Side-chain swaps in a nanobody directed at a Pseudomonas DUF1652 protein

The target was a DUF1652 domain-containing protein from Pseudomonas: MFLSALELRNIIESSFLPKRCQCTLTPELSMTIKVYSDRETDHLDLIKTGIDAKHLNGCREINELITELREDMQKRADVQPLHPDRKAL

The starting nanobody, numbered sequentially along its chain, was: QVQLVESGGGLVQAGGSLRLSCAASGSISSLGAMGWYRQAPGKQRELVATINYFGFPRYADSVKGRFTISRDNAKNTVYLQMNSLKPEDTAVYYCRHMGREGGEPFDYWGQGTQVTVSS

The predicted pose of the binder on its target:
């Protein structure tokens, strides 16, 4: 394709810096994205699975994905303060 | 090694504009994020703006609508256009390039450039 798997992962992961982001891709081009908390290495701010990477070929598609993920992360952050600390894991 | 060189800082009156530039030297992938941070006296360093490889920006709420980040991937250079400057924008502004080169992470900071906004 137009981007190698490594290039695609680098672009996506760097879009969430300084948060650590792990992007993994199967041979079938199914993508999983994990964005980790700044404060806790074992805590996830977001996990999204089953992303079809076959159509992530350009600027628009990748930026739309990043927008959706950032919105999802914000919605989770907004809900987390409403839960007891011990139950929010 | 990579060196980040900032330019464009200075003294300006409130309501004025400045344009910061930061060029990366050396061998560094342009696939990473580029950004600007600032640190005012007695405060923690804070994010001002970031921009990904494709030019998709993110801004701190305090600068939205006034600042514009852009990048030139061919020159490995990031820019910050600062309009409608306020005394609260007074800080040392730092350029940052972050990402991965292959599997190897990188995280580089510039030396900083002073921006002073007088009332």
């Amino acid at each position: 394709m137009f981007l190698s798997a490594l290039e695609l992962r680098n672009i996506i992961e760097s879009s969430f810096l300084p948060k650590r982001c792990q992007c993994t891709l199967t041979p079938e081009l199914s993508m999983t994205i994990k964005v980790y908390s700044d404060r806790e290495t074992d805590h996830l701010d977001l996990i999204k699975t089953g992303i079809d990477a076959k159509h992530l070929n350009g600027c628009r598609e990748i930026n739309e994905l990043i927008t959706e993920l950032r919105e999802d992360m914000q919605k989770r952050a907004d809900v987390q303060p409403l839960h007891p600390d011990r139950k929010a894991l | 090694q990579v060196q980040l060189v900032e330019s464009g800082g200075g003294l300006v009156q409130a309501g004025g504009s400045l344009r910061l530039s930061c060029a990366a030297s050396g061998s560094i992938s342009s696939l990473g994020a580029m950004g600007w941070y600032r640190q005012a006296p007695g405060k923690q360093r804070e994010l001002v703006a970031t921009i990904n490889y494709f030019g998709f920006p993110r801004y701190a709420d305090s600068v939205k609508g006034r600042f514009t980040i852009s990048r030139d991937n061919a020159k490995n250079t990031v820019y910050l256009q600062m309009n409608s400057l306020k005394p609260e924008d007074t800080a040392v502004y730092y350029c940052r390039h972050m990402g991965r080169e292959g599997g190897e992470p990188f995280d580089y900071w510039g030396q900083g450039t002073q921006v002073t906004v007088s009332s």

All structures and binding effects were computed, and none was measured.

The first trial combined the binder swaps L31Y, P57T, R58F and M98R. Leu31 in CDR1 lay against target Glu7 and Ile11 and made a backbone hydrogen bond to Ser14. In CDR2, Pro57 grazed target Arg70 and Arg58 stood near it, while Met98 in CDR3 touched target Leu17. Given these swaps, the nanobody was predicted to bind better, and it became the running best. Tyr31 added target Asn10, Thr57 made no steady contact, Phe58 rested on Arg70 and Arg98 kept Leu17. Binder Ala33 now supplied the bond to Ser14. Relief of repulsion between the two arginines may have helped, although no swap was isolated.

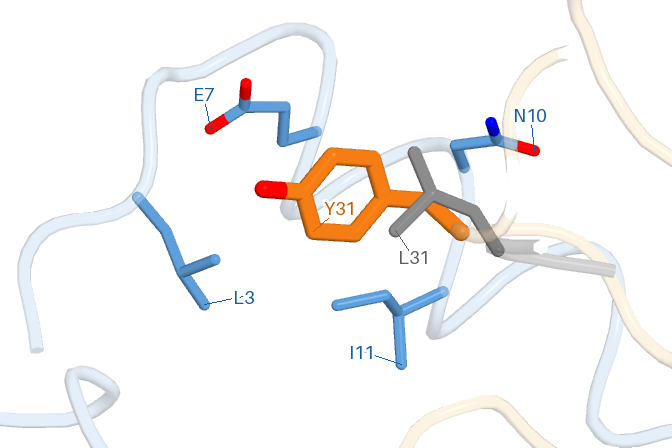
L31Y beside target Glu7, Asn10 and Ile11, with the old side chain gray, the new one orange and target residues blue. Only one of the repeated predictions is pictured each time, with dashes for its possible hydrogen bonds; a bond that most other predictions lack is treated as absent in the text.

The second trial paired F54E with R98M. Phe54 in CDR2 sat among target Met1, Leu3, Ile11, Gly58, Cys59 and Ile62, with its backbone bonded to Asn63, and Arg98 touched Leu17. With both swaps present, the predicted hold loosened greatly, and no reliable complex emerged. Since Met98 had been tolerated at the start, the likelier cause was a carboxylate placed in a hydrophobic patch.

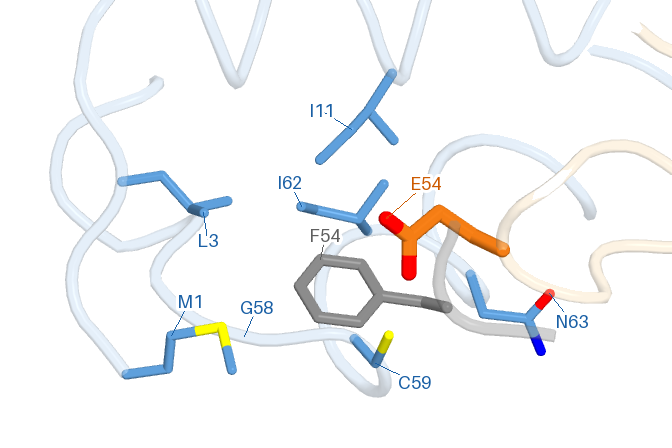
F54E among target Met1, Leu3, Ile11, Cys59 and Ile62.

The third trial introduced Y31S, N52D, F54L and F56R. Tyr31 covered target Glu7, Asn10 and Ile11, and Phe54 occupied the hydrophobic patch. Also in CDR2, Asn52 hydrogen-bonded to target Ser15 and Asn63, and Phe56 lay along Asn63, Ile66, Thr67 and Arg70. Relative to the running best, the modelled interaction was far weaker, with no dependable pose. Losing three rings and a hydrogen-bond donor, or bringing a positive charge near Arg70, could each have contributed.

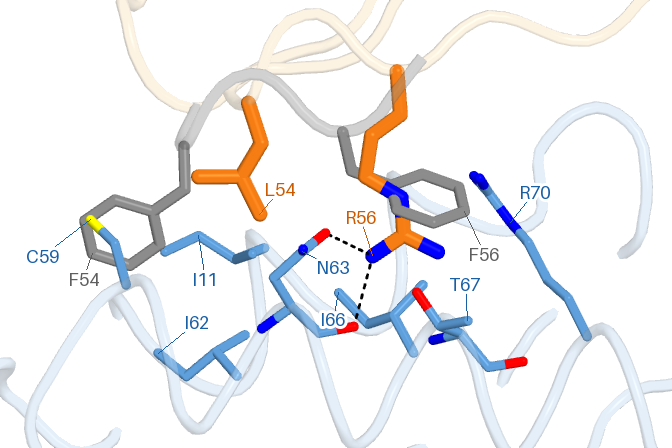
F54L and F56R beside target Ile11, Ile62, Ile66 and Arg70.

The fourth trial made N52T and R96K. Asn52 bridged target Ser15 and Asn63, whereas Arg96 in CDR3 only brushed Leu17 and Pro18. The nanobody carrying this pair was expected to bind far worse. Thr52 touched Ser15 but made neither hydrogen bond, Lys96 had no steady partner, and binder Phe54 lost target Met1 and Leu3. Threonine was probably too short to replace the bridging amide, though K96 may have shared the cost.

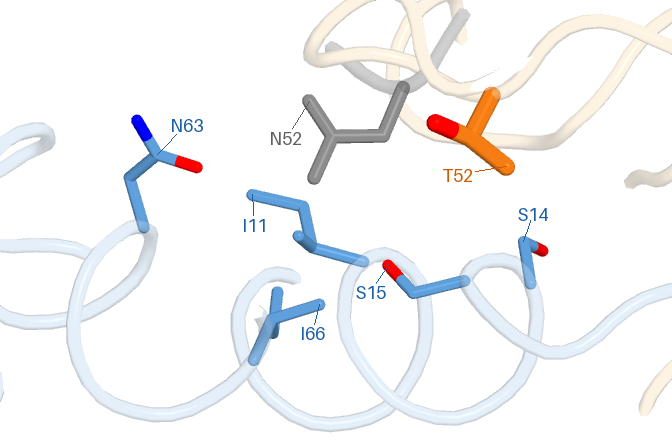
N52T near target Ser14, Ser15 and Asn63.

The fifth trial tested Y53T alone, at a CDR2 residue that rested on target Ile11. With threonine present, the predicted hold loosened sharply, and the binder could not be placed with confidence. The ring probably shielded Ile11 or supported its own loop in a way that a small, branched side chain could not.

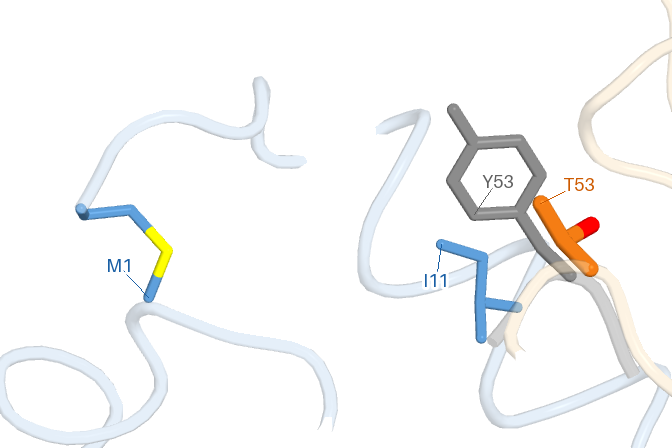
Y53T beside target Met1 and Ile11.

The sixth trial combined A33L, F56N, F58E and R98S. Ala33 sat against target Ser14, Phe56 lay along the helix from Asn63 to Arg70, Phe58 touched Arg70, and Arg98 touched Leu17. Relative to the running best, the computed interaction was much weaker and the pose uncertain. Crowding at position 33 and lost packing elsewhere may have outweighed any attraction between Glu58 and target Arg70.

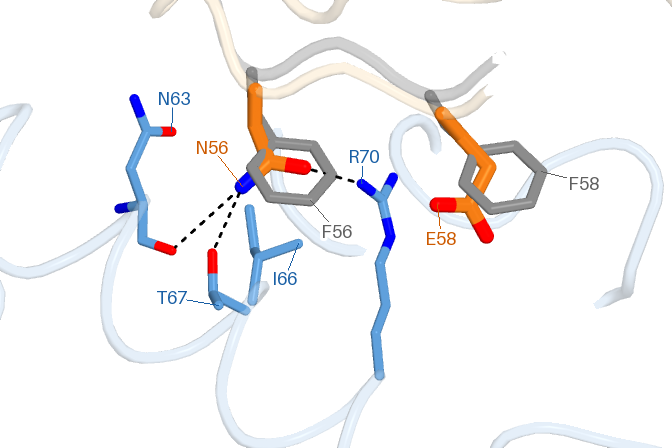
F56N and F58E near target Asn63, Ile66, Thr67 and Arg70.

The seventh trial made only A33G, removing a CDR1 methyl group that pressed on target Ser14. Given glycine, the nanobody was predicted to bind better, and the swap was carried forward. The backbone bond to Ser14 remained, while binder Thr50 gained contact with target Leu17 and binder Asn52 with Ser15. Removing the methyl apparently let the surfaces settle closer together.

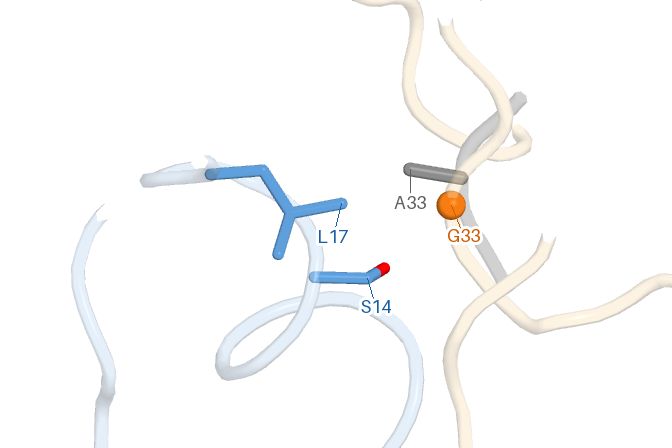
A33G beside target Ser14 and Leu17.

The eighth trial brought together Y31S, F54N, R98A and P105S. Tyr31 covered the target helix around Ile11, Phe54 filled the hydrophobic patch, Arg98 touched target Leu17, and Pro105 in CDR3 had no steady partner. With these swaps, the modelled hold loosened greatly and no trustworthy pose remained. Three contacting side chains had shrunk at once, probably sacrificing too much packing.

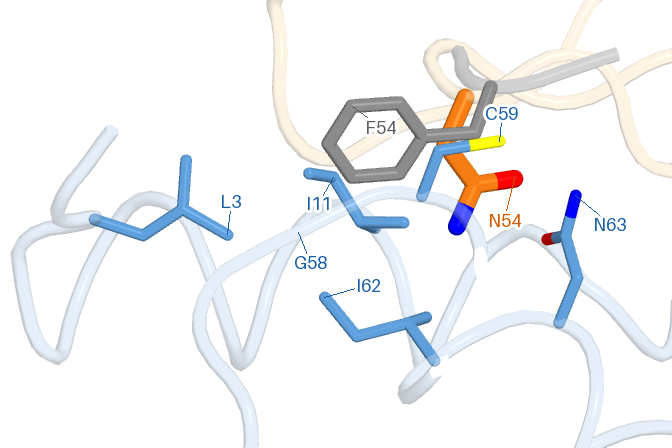
F54N, overlaid on the earlier design's pose, among target Leu3, Ile11, Cys59 and Ile62.

The ninth trial comprised Y31D, G33L, F54E and F58I. The outgoing residues met the target at the Glu7 to Ile11 stretch, Ser14, the hydrophobic patch and Arg70, respectively. Relative to the running best, the predicted interaction was far weaker, without a credible complex. Plausible causes included repulsion between Asp31 and target Glu7, bulk at position 33 and a buried charge at position 54.

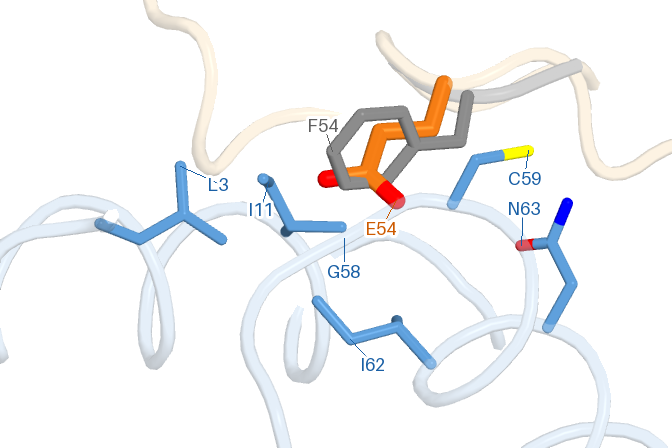
F54E, overlaid on the earlier design's pose, near target Leu3, Ile11, Ile62 and Asn63.

The tenth trial isolated G33L, where the glycine backbone bonded to target Ser14. Given leucine, the nanobody was expected to bind far worse, and its placement became unreliable. This suggested too little room for a large side chain, and the swap alone could have accounted for the sixth and ninth outcomes.

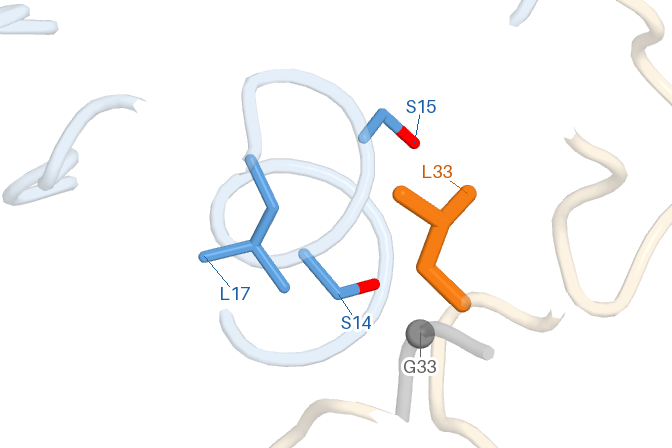
G33L beside target Ser14, Ser15 and Leu17.

The eleventh trial tested R100Y in CDR3. Arg100 formed a salt bridge with target Glu13 and a backbone hydrogen bond to Asn10. With tyrosine present, the predicted hold loosened. Tyr100 kept the backbone bond, lay against both residues and hydrogen-bonded to Glu13, but a neutral hydroxyl seemed an incomplete substitute for the charge pair.

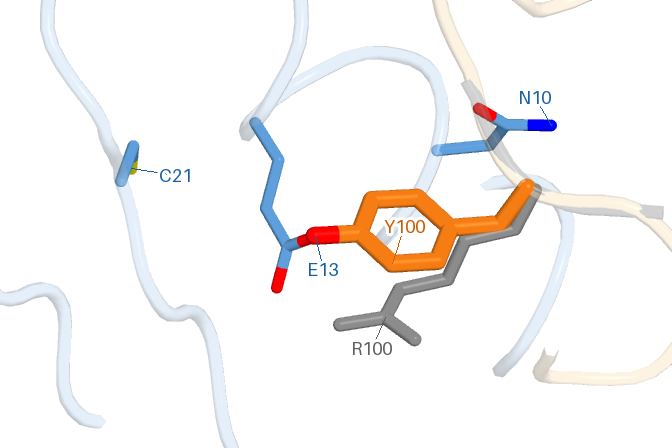
R100Y near target Asn10, Glu13 and Cys21.

The twelfth trial joined F54Q and F56M, replacing the ring in the target's hydrophobic patch and the ring along Ile66 and Thr67. Relative to the running best, the computed interaction was much weaker, and no pose was convincing. Flexible side chains, one of them polar, probably could not reproduce the broad nonpolar faces of the phenylalanines.

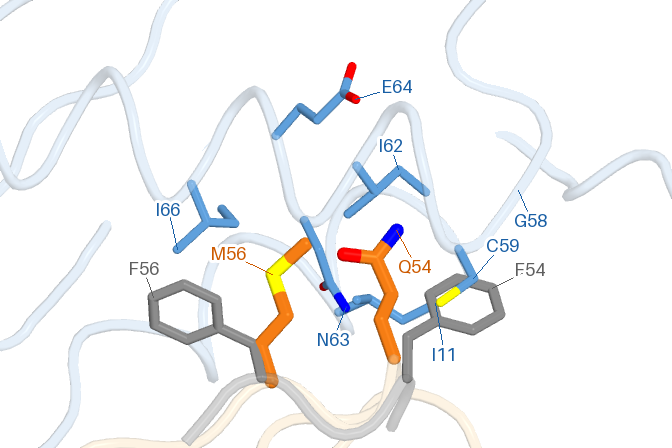
F54Q and F56M, overlaid on the earlier design's pose, near target Ile11, Ile62, Asn63 and Ile66.

The thirteenth trial combined Y31I with G33A, F58R and R98M, the latter three restoring starting residues. Tyr31 touched target Glu7, Asn10 and Ile11, Gly33 bonded to Ser14, Phe58 met Arg70, and Arg98 met Leu17. So altered, the nanobody was predicted to bind far worse. Ile31 and Met98 kept the same partners, but Ala33 touched Ser14 without the hydrogen bond, Arg58 again faced a like charge, and binder Thr50 lost Leu17. Undoing the earlier gains probably explained much of the decline.

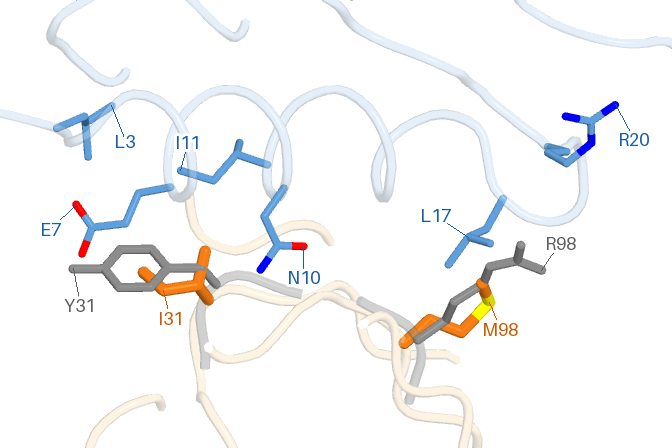
Y31I and R98M near target Glu7, Asn10, Ile11 and Leu17.

The fourteenth trial made F58N alone, replacing the ring that lay on target Arg70. With asparagine present, the predicted hold stayed about the same, and the running best kept Phe58. Asn58 still touched Arg70, so the ring appeared dispensable. Avoiding a positive charge may have been what mattered here.

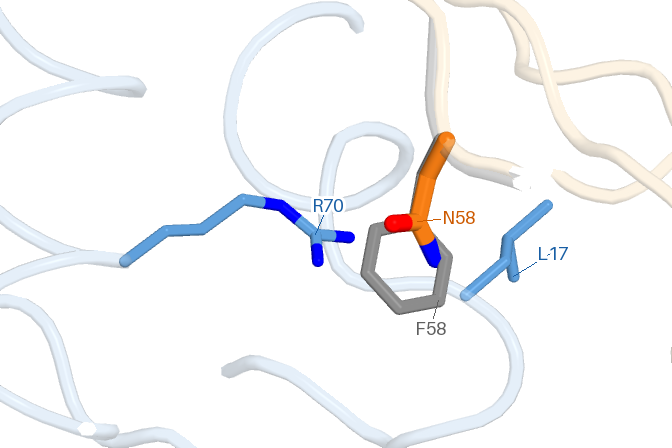
F58N with target Leu17 and Arg70.

The fifteenth trial tested R100F, at the arginine paired with target Glu13. Relative to the running best, the modelled interaction was weaker. Phe100 retained the backbone bond to Asn10 and spread over target Leu6, Arg9, Asn10 and Glu13, while binder Ser29 lost its hydrogen bond to Asn10. As with tyrosine, extra packing apparently did not repay the lost salt bridge.

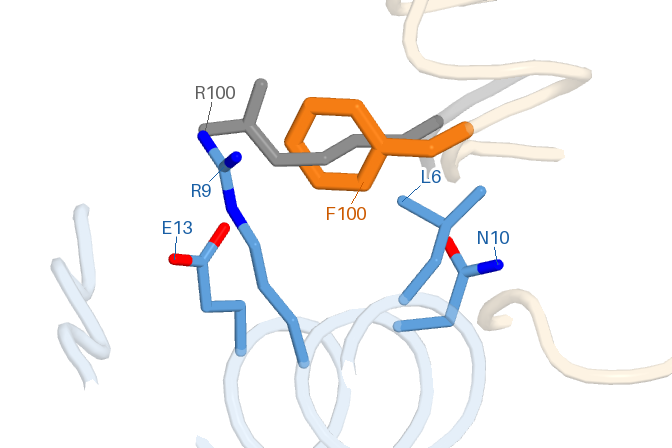
R100F beside target Leu6, Arg9, Asn10 and Glu13.

The sixteenth trial paired Y53D with R100Q. Tyr53 rested on target Ile11, and Arg100 engaged Asn10 and Glu13. Given both swaps, the nanobody was expected to bind far worse, and no reliable complex was found. An acid now replaced the ring beside Ile11 and the charge pair was removed, so both changes probably contributed.

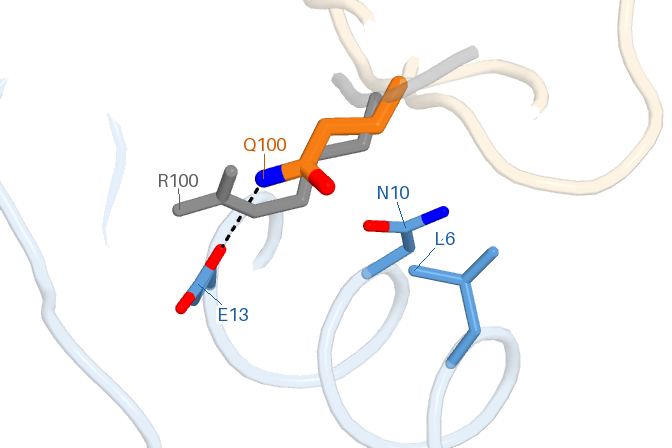
R100Q near target Leu6, Asn10 and Glu13.

The seventeenth trial made G33T, at the glycine bonded to target Ser14. With threonine present, the predicted hold loosened greatly and the pose became uncertain. Glycine had outperformed alanine, and both larger residues had disrupted the complex, which pointed to a shortage of space regardless of polarity.

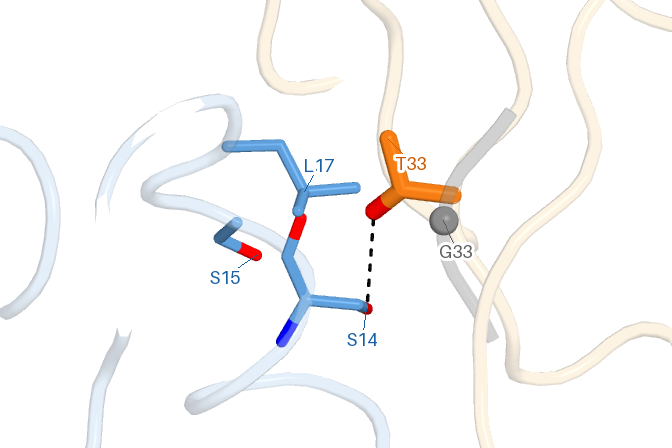
G33T beside target Ser14, Ser15 and Leu17.

The eighteenth trial introduced Y31K, G32I, G99L and G103W. Tyr31 covered target Glu7, Asn10 and Ile11. Gly32 in CDR1 skimmed Asn10 and Ser14, and in CDR3 Gly99 skimmed Asn10 while Gly103 had no steady contact. Relative to the running best, the computed interaction was weaker. Lys31 formed a salt bridge with target Glu7, yet the three bulky replacements added no firm contact, and binder Ser29, Tyr37 and Asn52 each lost one. Replacing the glycines may have strained the loops and masked any benefit from lysine.

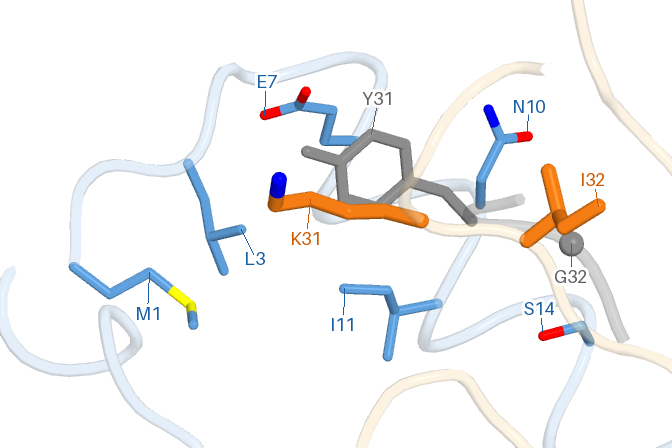
Y31K and G32I near target Leu3, Glu7, Asn10, Ile11 and Ser14.

The nineteenth trial paired Y31H with R96H. Tyr31 lay on target Glu7, Asn10 and Ile11, and Arg96 only grazed Leu17 and Pro18. Given the two histidines, the nanobody was predicted to bind better, and it became the running best. His31 kept Glu7 and Ile11, and His96 settled against Leu17. Binder Ser30 replaced Ser29 in bonding to target Asn10, and Gly33 lost its bond to Ser14. Firmer packing on Leu17 may have helped, but these mixed changes did not clearly explain the gain or assign it to either swap.

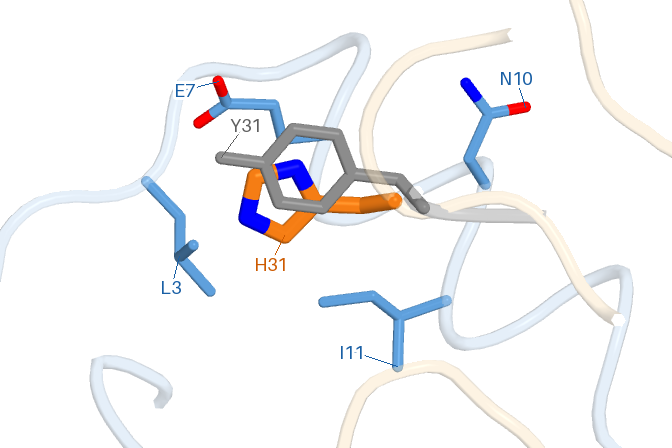
Y31H beside target Leu3, Glu7, Asn10 and Ile11.

This design was the best overall, with a confidently modelled interface and far better predicted binding than the start. It carried L31H, A33G, P57T, R58F, R96H and M98R: QVQLVESGGGLVQAGGSLRLSCAASGSISSHGGMGWYRQAPGKQRELVATINYFGFTFYADSVKGRFTISRDNAKNTVYLQMNSLKPEDTAVYYCHHRGREGGEPFDYWGQGTQVTVSS

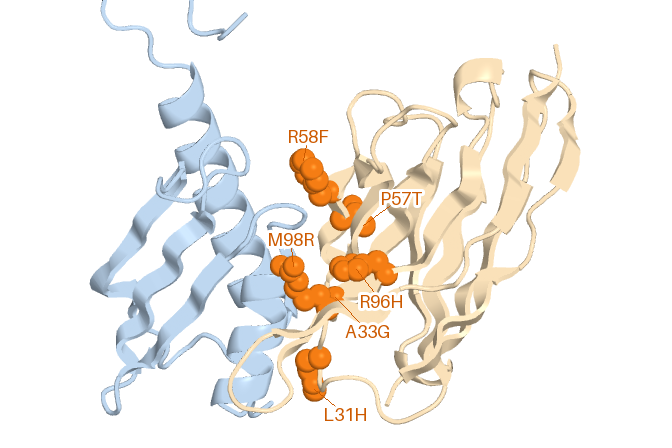
The final complex, with the target pale blue, the binder pale orange and side chains differing from the start as orange spheres.

The predictions favored an aromatic CDR2, with Tyr53 on target Ile11, Phe54 in the patch around Leu3, Ile11, Cys59 and Ile62, and Phe56 along Ile66 and Thr67. They also favored Asn52 as a bridge between target Ser15 and Asn63. Of these four binder residues, only Tyr53 was tested alone, but every variant that altered any of them fared far worse. Elsewhere, the preferred binder had glycine at 33 beside target Ser14, arginine at 100 for Glu13, and a neutral residue at 58 beside Arg70. Histidine at 31 over target Glu7 and Ile11, and His96 and Arg98 against Leu17, were supported only in combination. The changes to avoid were bulk at position 33, small or polar replacements for the rings at 53, 54 and 56, loss of the charge at 100 and, less certainly, a positive charge facing target Arg70.